The starting design is a nanobody that sits against riboflavin kinase with its CDR3 loop tucked into a largely hydrophobic pocket and its framework resting on a neighboring loop.

Target: MARQIITGTLFTGVGQATGFTRMDWAREAFQARVGIDPFPGTVNLRIDDEEAQAGWVRVRASAGIVIQPPRSDWCNARCYRARIAGSIEAAIVLPEIGGYPKDQVELIAPVGVRAALGIADGDRVSIEVEIDD

Starting nanobody: QVQLVESGGGLVQAGGSLRLSCAASGSILSTYIVGWYRQAPGKQRDFLAVIIPPDNIDYADSVKGRFTISRDNAKNTAYLQMNSLKVEDTAVYYCAAFGFGSLFPVYWGQGTQVTVSS

Structure prediction before any mutation:
């Protein structure tokens, strides 16, 4: 199992993930497939430097773990296990829809990351991502 | 709950132009990513164009230079201007709206048919 380190800048999304991470099917799927019972919502990182972007390309080249939601009009999510700031076990969740921003990394975690790490929007955050060898 | 409704499809000769509209029932187009997609019979739904707040735009290579995405936030409407249409552009065209931190796209339109005749 290879690992890829990515550093990005924390920002706030539109908040839709709070509803999705509370759904029973989603919690069960994330827990079964990536071992995370998500805290409501997601952690969003903007990646805007060349090293982080190259790392993200390497992660997306890996197969990951695909989760298919129960509605046919929703996209699949491709997941990668990760660790935030060296301490919090988490998972990347990548919507499989064309046009999804290439400079954004979205994660679920079992705790509220902002409170657990004392961080806010604009702070730099590193993640370590598991990828296929 | 937000609904998206596409309009402006129809029959057009190759080389012609059409402008598609995507009207939203809520004021989401200034904060959500809005995209256009199409699906020909027996094929997968293909990405065409996206506008990412505030104003970042990206296109699929197959339509770059021919198609232009835009929006009018006051009218809560997004547009796809399609020029130099080809027979292979024949498909049902869909708009979609999704956002940063939405995990799964939330809103799709019902689609509008575009038929390009030679």
């Amino acid at each position: 199992m290879a690992r890829q380190i990515i550093t990005g800048t924390l920002f706030t999304g539109v908040g839709q993930a709070t509803g999705f991470t509370r759904m029973d099917w989603a919690r069960e799927a994330f827990q079964a497939r990536v071992g995370i019972d998500p805290f409501p919502g997601t952690v969003n990182l903007r990646i805007d430097d060349e090293e982080a972007q190259a790392g993200w390309v390497r992660v997306r080249a890996s197969a990951g773990i695909v989760i298919q939601p129960p509605r046919s009009d929703w996209c699949n999510a491709r997941c990668y296990r990760a660790r935030i700031a060296g301490s919090i076990e988490a998972a990347i969740v990548l919507p499989e829809i064309g046009g999804y921003p290439k400079d954004q990394v979205e994660l679920i975690a079992p705790v509220g990351v902002r409170a657990a790490l004392g961080i806010a929007d604009g702070d730099r955050v590193s993640i370590e991502v598991e990828i296929d060898d | 709950q937000v609904q998206l409704v596409e309009s402006g499809g129809g029959l057009v000769q190759a080389g012609g132009s059409l402008r598609l509209s995507c009207a939203a029932s809520g004021s989401i187009l200034s904060t959500y990513i809005v995209g256009w997609y199409r699906q020909a019979p027996g094929k997968q739904r293909d990405f065409l164009a996206v506008i990412i707040p505030p104003d970042n735009i990206d296109y699929a290579d197959s339509v770059k230079g021919r198609f232009t995405i835009s929006r009018d936030n006051a009218k809560n409407t997004a547009y796809l201007q399609m020029n130099s249409l080809k027979v292979e552009d024949t498909a049902v065209y869909y708009c979609a709206a999704f956002g940063f931190g939405s995990l799964f796209p939330v809103y799709w339109g019902q689609g509008t048919q575009v038929t390009v005749s030679s």

Numbering runs sequentially along each chain, without an antibody scheme. The binder's Phe100, Leu103 and Phe104 anchor CDR3, while its Tyr37, Phe47 and Val50 cover the target's Ile97 to Gly99. All structures and binding changes here are computed, not measured. Each variant is built from and compared with the best design so far, called the template.

## Position 52

Q: The binder's Ile52, in CDR2, rests on the target's Pro101. Does leucine in place of Ile52 enhance predicted binding?

A: No, it reduces it sharply, and the complex cannot be modelled reliably. The original contact does not explain why such a modest mutation costs so much.

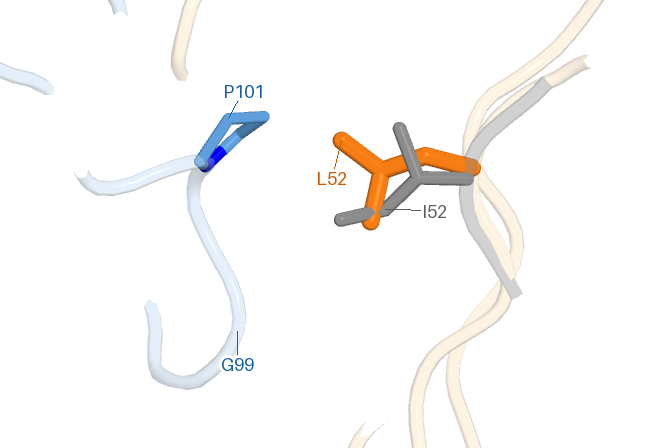
Leucine (orange) in place of Ile52 (gray), overlaid on the template's pose beside the target's Gly99 and Pro101 (blue). Here and below, any dashes link polar atoms that lie close in one sampled model; the description keeps to bonds found in a majority of the models.

## Positions 32, 106 and 107

Q: The binder's Tyr32, in CDR1, hydrogen-bonds to the target's Gln16. In CDR3, Tyr107 grazes that glutamine and Val106 has no consistent partner. Does predicted binding rise with serine in place of Tyr32, threonine in place of Val106 and arginine in place of Tyr107?

A: No, it falls steeply, leaving no dependable pose. Losing the tyrosine's contact may contribute.

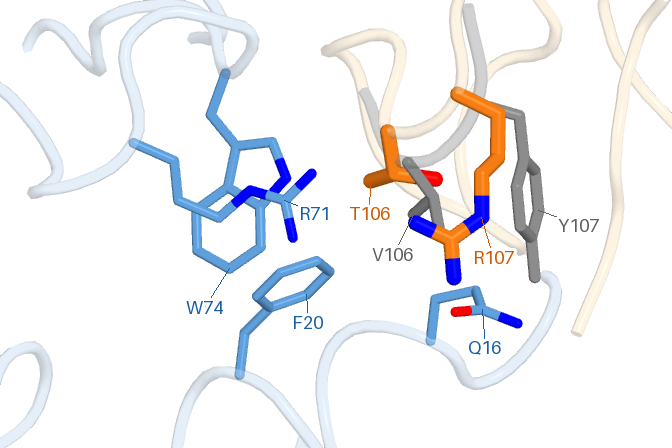
Threonine and arginine in place of Val106 and Tyr107, overlaid on the template's pose near the target's Gln16, Arg71 and Trp74.

## Positions 32, 98 and 105

Q: Besides Tyr32's bond, the binder lays Phe98 against the target's Ile97 and Tyr100, and Pro105 lightly against its Trp74. What do methionine in place of Tyr32, histidine in place of Phe98 and serine in place of Pro105 do to the complex's predicted strength?

A: They weaken it. His98 keeps the same partners, and Ser105 takes over hydrogen bonding to the target's Gln16, which Met32 hardly reaches. The binder's Trp108 loses its bond to the target's Asp73 backbone, perhaps part of the cost.

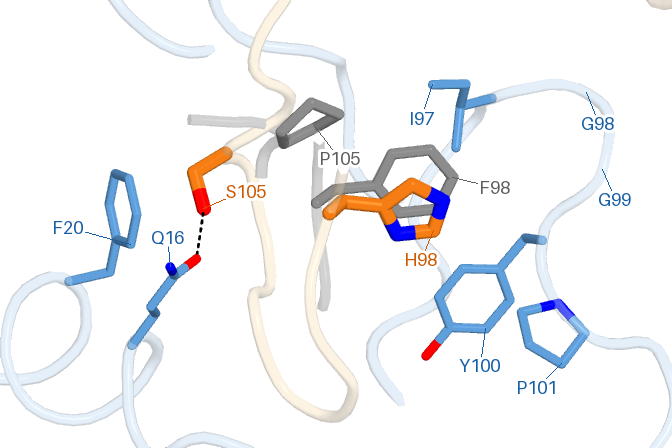
Histidine and serine in place of Phe98 and Pro105, with the target's Gln16, Phe20, Ile97 and Tyr100.

## Positions 32, 98 and 104

Q: The binder's Phe104 nestles among the target's Phe20, Trp25, Pro69, Trp74 and Ala77. Does serine in place of Phe104, with methionine in place of Tyr32 and glycine in place of Phe98, enhance predicted binding?

A: No, it reduces it greatly, and no trustworthy pose emerges. Removing three aromatic rings probably strips away too much packing surface.

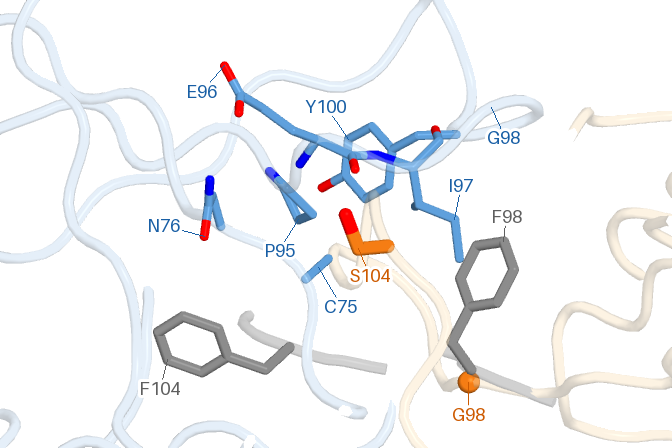
Serine and glycine in place of Phe104 and Phe98, overlaid on the template's pose near the target's Cys75, Ile97 and Tyr100.

## Position 50

Q: The binder's Val50, in CDR2, lies against the target's Gly99. Does predicted binding rise with proline in place of Val50?

A: No, it falls sharply, and the binder's placement becomes uncertain. Proline lacks a backbone NH and may distort the strand supporting this face.

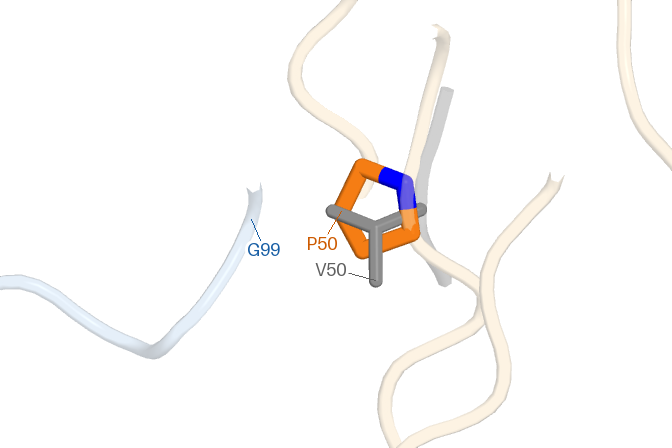
Proline in place of Val50, overlaid on the template's pose beside the target's Gly99.

## Positions 50, 98 and 100

Q: The binder's Phe100 touches the target's Phe11, Pro101 and Gln104 and bonds to its Val14 backbone. What does tyrosine in place of Phe100, with histidine in place of Val50 and glutamine in place of Phe98, do to the complex's predicted strength?

A: It weakens it severely, with no reliable pose. All three mutations add polarity at packing positions, a plausible shared cause.

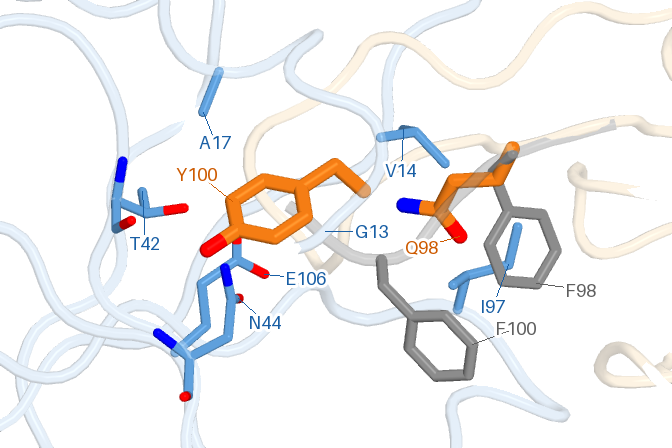
Tyrosine and glutamine in place of Phe100 and Phe98, overlaid on the template's pose near the target's Val14, Asn44 and Ile97.

## Positions 31, 52 and 100

Q: The binder's Thr31, in CDR1, grazes the target's Val14, while Ile52 and Phe100 both meet the target's Pro101. Does leucine in place of Thr31, with threonine in place of both Ile52 and Phe100, enhance predicted binding?

A: Yes, it enhances it, and this variant becomes the template. Thr100 keeps the backbone bond to the target's Val14, adds a side-chain bond to that backbone, and contacts the target's Tyr100 and Gln104. Leu31 and Thr52 touch only lightly, but the binder's Ile33 and Pro53 now reach Val14. A small hydroxyl-bearing residue may suit this exposed backbone, though the mutations share the credit.

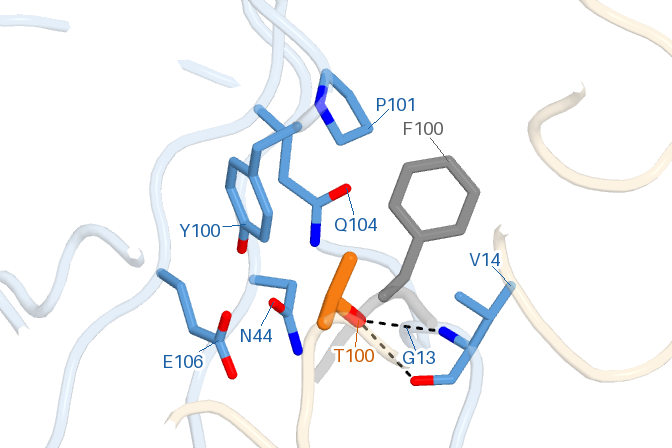
Threonine in place of Phe100, with the target's Val14, Tyr100 and Gln104.

## Position 100

Q: The binder's Thr100 now bonds to the target's Val14 through both side chain and backbone. Does predicted binding rise with alanine in place of Thr100?

A: No, it falls. Alanine keeps only the backbone bond, and the binder's Ile33 and Pro53 lose their hold on Val14. Threonine's hydroxyl and packing apparently offer more than smallness alone.

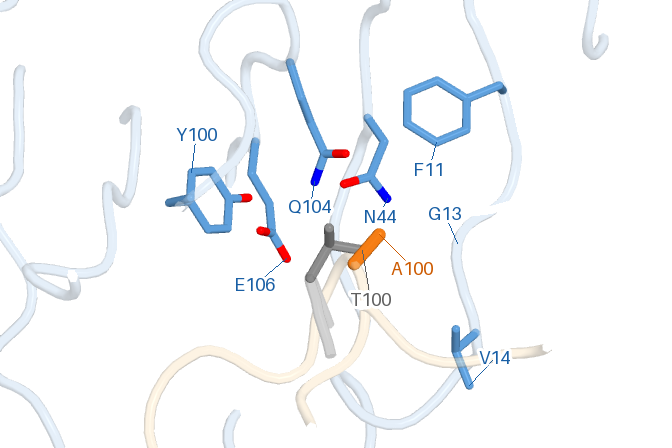
Alanine in place of Thr100, with the target's Val14, Tyr100 and Gln104.

## Position 103

Q: In the template, the binder's Leu103 contacts the target's Phe20, Ala77, Val93 and Pro95. What does alanine in place of Leu103 do to the complex's predicted strength?

A: It strengthens it, and the mutation is carried forward. Ala103 retains only Phe20, but the binder's Ser102 gains a backbone hydrogen bond to the target's Glu106, and Phe104 reaches the target's Asn76. Less bulk may let the loop settle better.

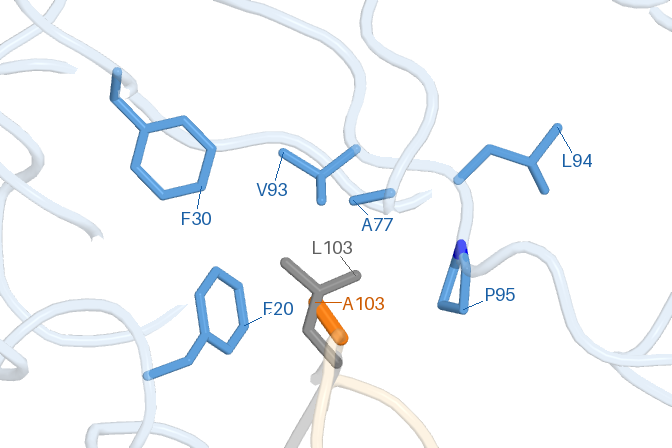
Alanine in place of Leu103, with the target's Phe20, Ala77, Val93 and Pro95.

## Positions 52, 98 and 106

Q: The binder's Thr52 skims the target's Gly99 and Pro101, while Phe98 and Val106 both press on the target's Ile97. Do aspartate in place of Thr52, tyrosine in place of Phe98 and isoleucine in place of Val106 enhance predicted binding?

A: No, they reduce it greatly. Tyr98 and Ile106 keep their partners, but Asp52 has none and the binder shifts. Its Ala103 and Phe104 lose contacts with the target's Phe20, Phe30 and Ile67, suggesting a poorer fit in the pocket.

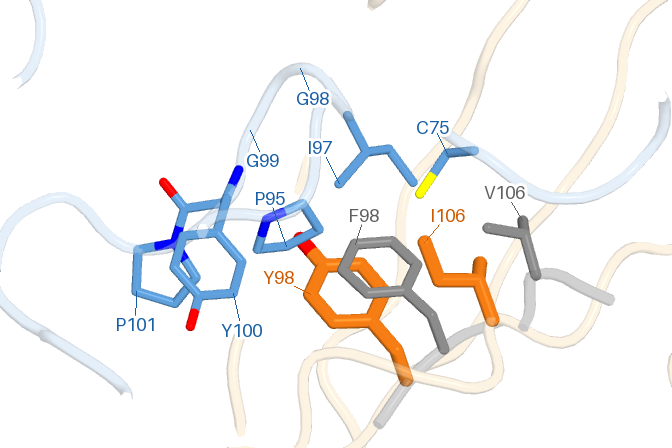
Tyrosine and isoleucine in place of Phe98 and Val106, with the target's Cys75, Ile97 and Tyr100.

## Positions 55, 99 and 105

Q: The binder's Asp55, in CDR2, makes no lasting contact, Gly99 brushes the target's Val14, and Pro105 leans on the target's Trp74. Does predicted binding rise with glycine in place of Asp55, alanine in place of Gly99 and arginine in place of Pro105?

A: Yes, it rises, and all three join the template. Their own contacts change little, but the binder's Leu31 settles onto the target's Val14, and Thr100 trades its bonds there for packing against the target's Phe11 and Gly13. The loop may be better seated, though the contacts single out no cause.

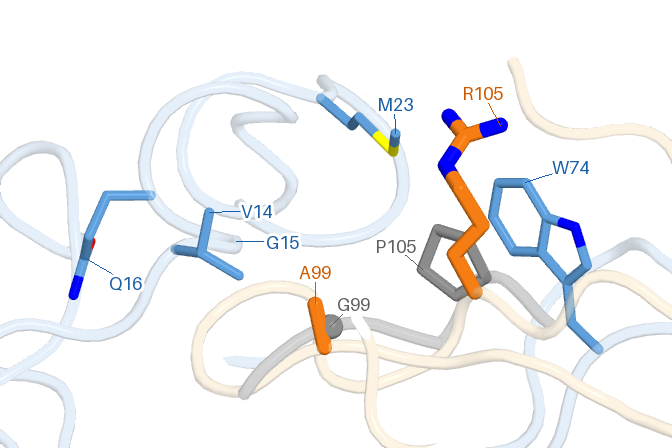
Arginine and alanine in place of Pro105 and Gly99, with the target's Val14, Gly15 and Trp74.

## Positions 31, 100 and 105

Q: The binder's Leu31 and Arg105 rest on the target's Val14 and Trp74, and Thr100 now bonds to the target's Gly15 and Gln104. What do threonine in place of Leu31, arginine in place of Thr100 and proline in place of Arg105 do to the complex's predicted strength?

A: They weaken it. Pro105 keeps the tryptophan contact, but Thr31 only grazes the valine. Arg100 still bonds to the target's Gln104, yet lies near the target's Arg46, where like charges probably repel.

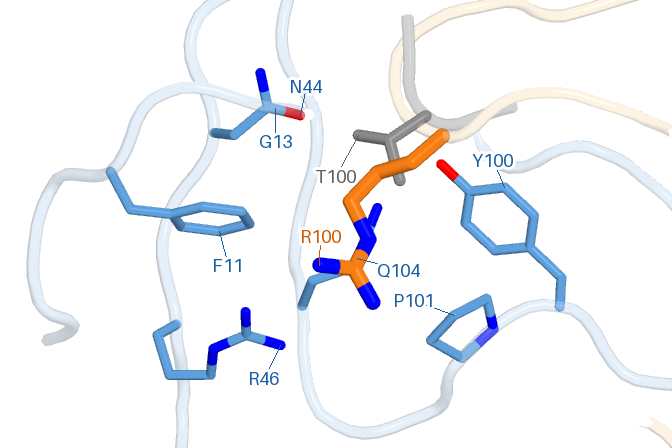
Arginine in place of Thr100, with the target's Phe11, Arg46 and Gln104.

## Positions 99, 100 and 105

Q: The binder's Ala99 brushes the target's Val14 and Gly15, next to the hydrogen-bonded Thr100. Do glycine in place of Ala99, phenylalanine in place of Thr100 and proline in place of Arg105 enhance predicted binding?

A: No, they reduce it. Gly99 loses touch, and Phe100 lies against the target's Gly13, Val14 and Gln104 without threonine's hydrogen bonds, a likely part of the loss.

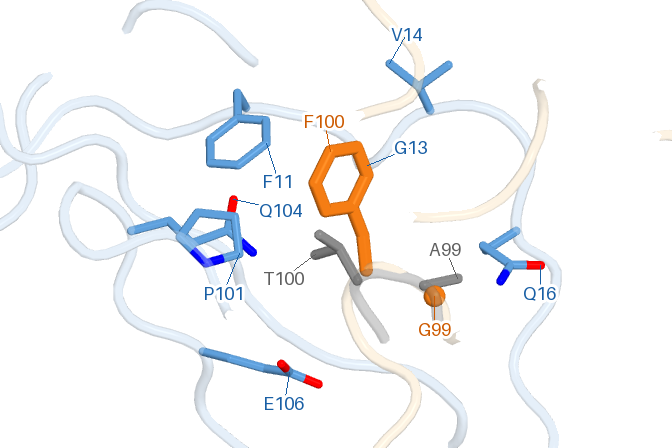
Phenylalanine and glycine in place of Thr100 and Ala99, with the target's Gly13, Val14 and Gln104.

## Positions 100, 101 and 104

Q: The binder's Gly101 backbone bonds to the target's Glu106, which Thr100 also touches, and Phe104 fills the pocket. Does predicted binding rise with proline in place of Thr100, phenylalanine in place of Gly101 and glycine in place of Phe104?

A: No, it falls steeply, with no credible pose. The variant probably both distorts the loop and empties the pocket.

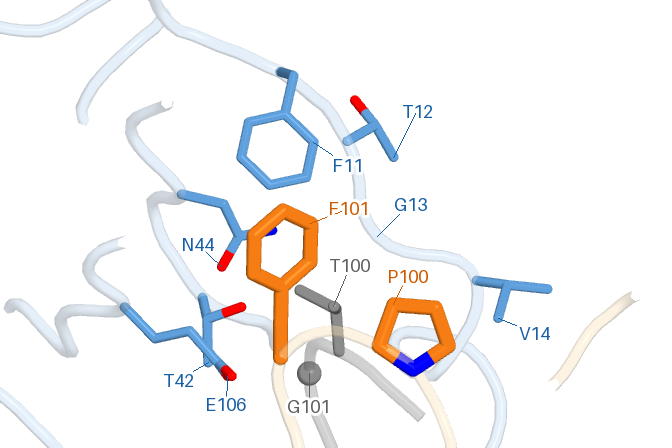
Phenylalanine and proline in place of Gly101 and Thr100, overlaid on the template's pose near the target's Phe11, Asn44 and Glu106.

## Positions 33, 104 and 105

Q: The binder's Ile33, in CDR1, touches the target's Pro101, while Phe104 and Arg105 share the target's Trp74. What do valine in place of Ile33, histidine in place of Phe104 and lysine in place of Arg105 do to the complex's predicted strength?

A: They weaken it greatly. Lys105 keeps its partner, but Val33 barely reaches. His104 adds a bond to the target's Cys75 backbone while losing much of the pocket lining, which likely prefers a nonpolar ring.

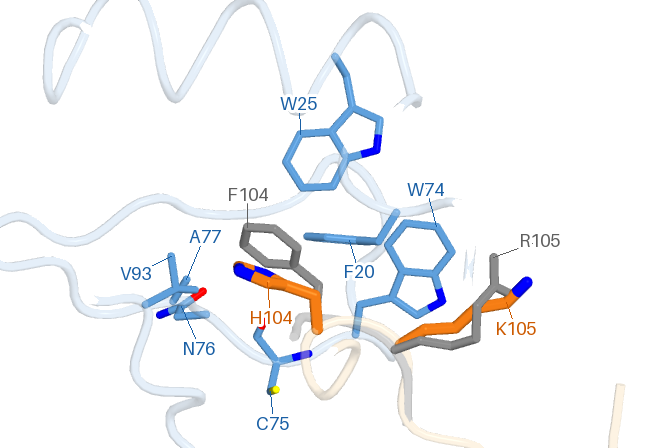
Histidine and lysine in place of Phe104 and Arg105, with the target's Phe20, Trp25, Trp74 and Cys75.

## Position 104

Q: The binder's Phe104 has pocket partners that include the target's Trp25, Phe30, Ile67 and Pro69. Does leucine in place of Phe104 enhance predicted binding?

A: No, it reduces it. Leucine loses those partners and picks up the target's Val93 and Pro95, while the binder's Trp108 lets go of the target's Asp73. The ring's size and shape seem to matter beyond hydrophobicity.

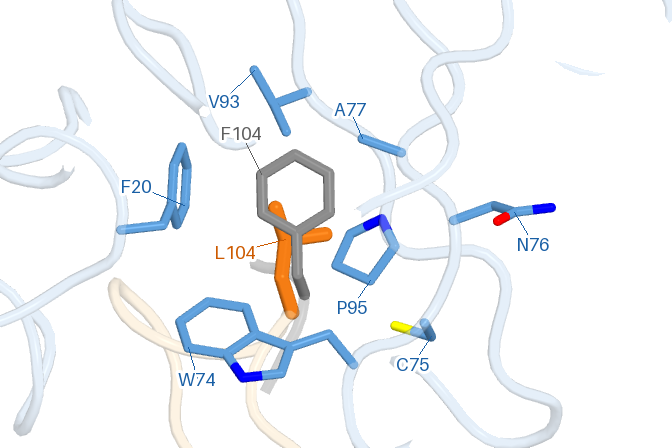
Leucine in place of Phe104, with the target's Phe20, Trp74, Val93 and Pro95.

## What the target wants

The best design is the template that emerges from the variant at positions 55, 99 and 105. It carries Leu31, Thr52, Gly55, Ala99, Thr100, Ala103 and Arg105, has a confidently modelled interface, and is predicted to bind far better than the start.

Final nanobody: QVQLVESGGGLVQAGGSLRLSCAASGSILSLYIVGWYRQAPGKQRDFLAVITPPGNIDYADSVKGRFTISRDNAKNTAYLQMNSLKVEDTAVYYCAAFATGSAFRVYWGQGTQVTVSS

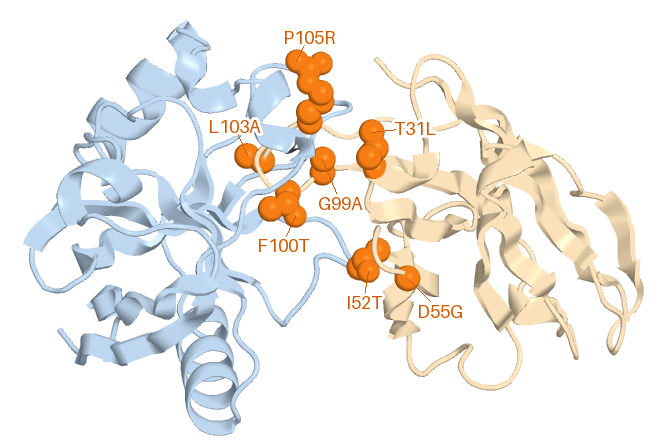
The final complex, with the target pale blue, the binder pale orange and side chains that differ from the start as orange spheres.

The predictions favor a CDR3 with one large pocket anchor preceded by small residues. Phenylalanine at binder position 104 fills the pocket lined by the target's Phe20, Trp25, Phe30 and Trp74, and alanine does better than leucine beside it at 103. Threonine suits position 100, where it can both pack and hydrogen-bond.

Around this core, the favored design keeps the binder's Ile33, Tyr37, Phe47, Val50 and Phe98 as a largely nonpolar face against the target's Ile97 to Pro101 loop, with the binder's Trp108 bonded to the target's Asp73.

On the binder, the predictions disfavor leucine at 104 or 52, alanine at 100 and proline at 50. Judging only from combined mutations, they also discourage polar or tiny residues at 98 and 104, and a bulky or positive side chain at 100, near the target's Arg46.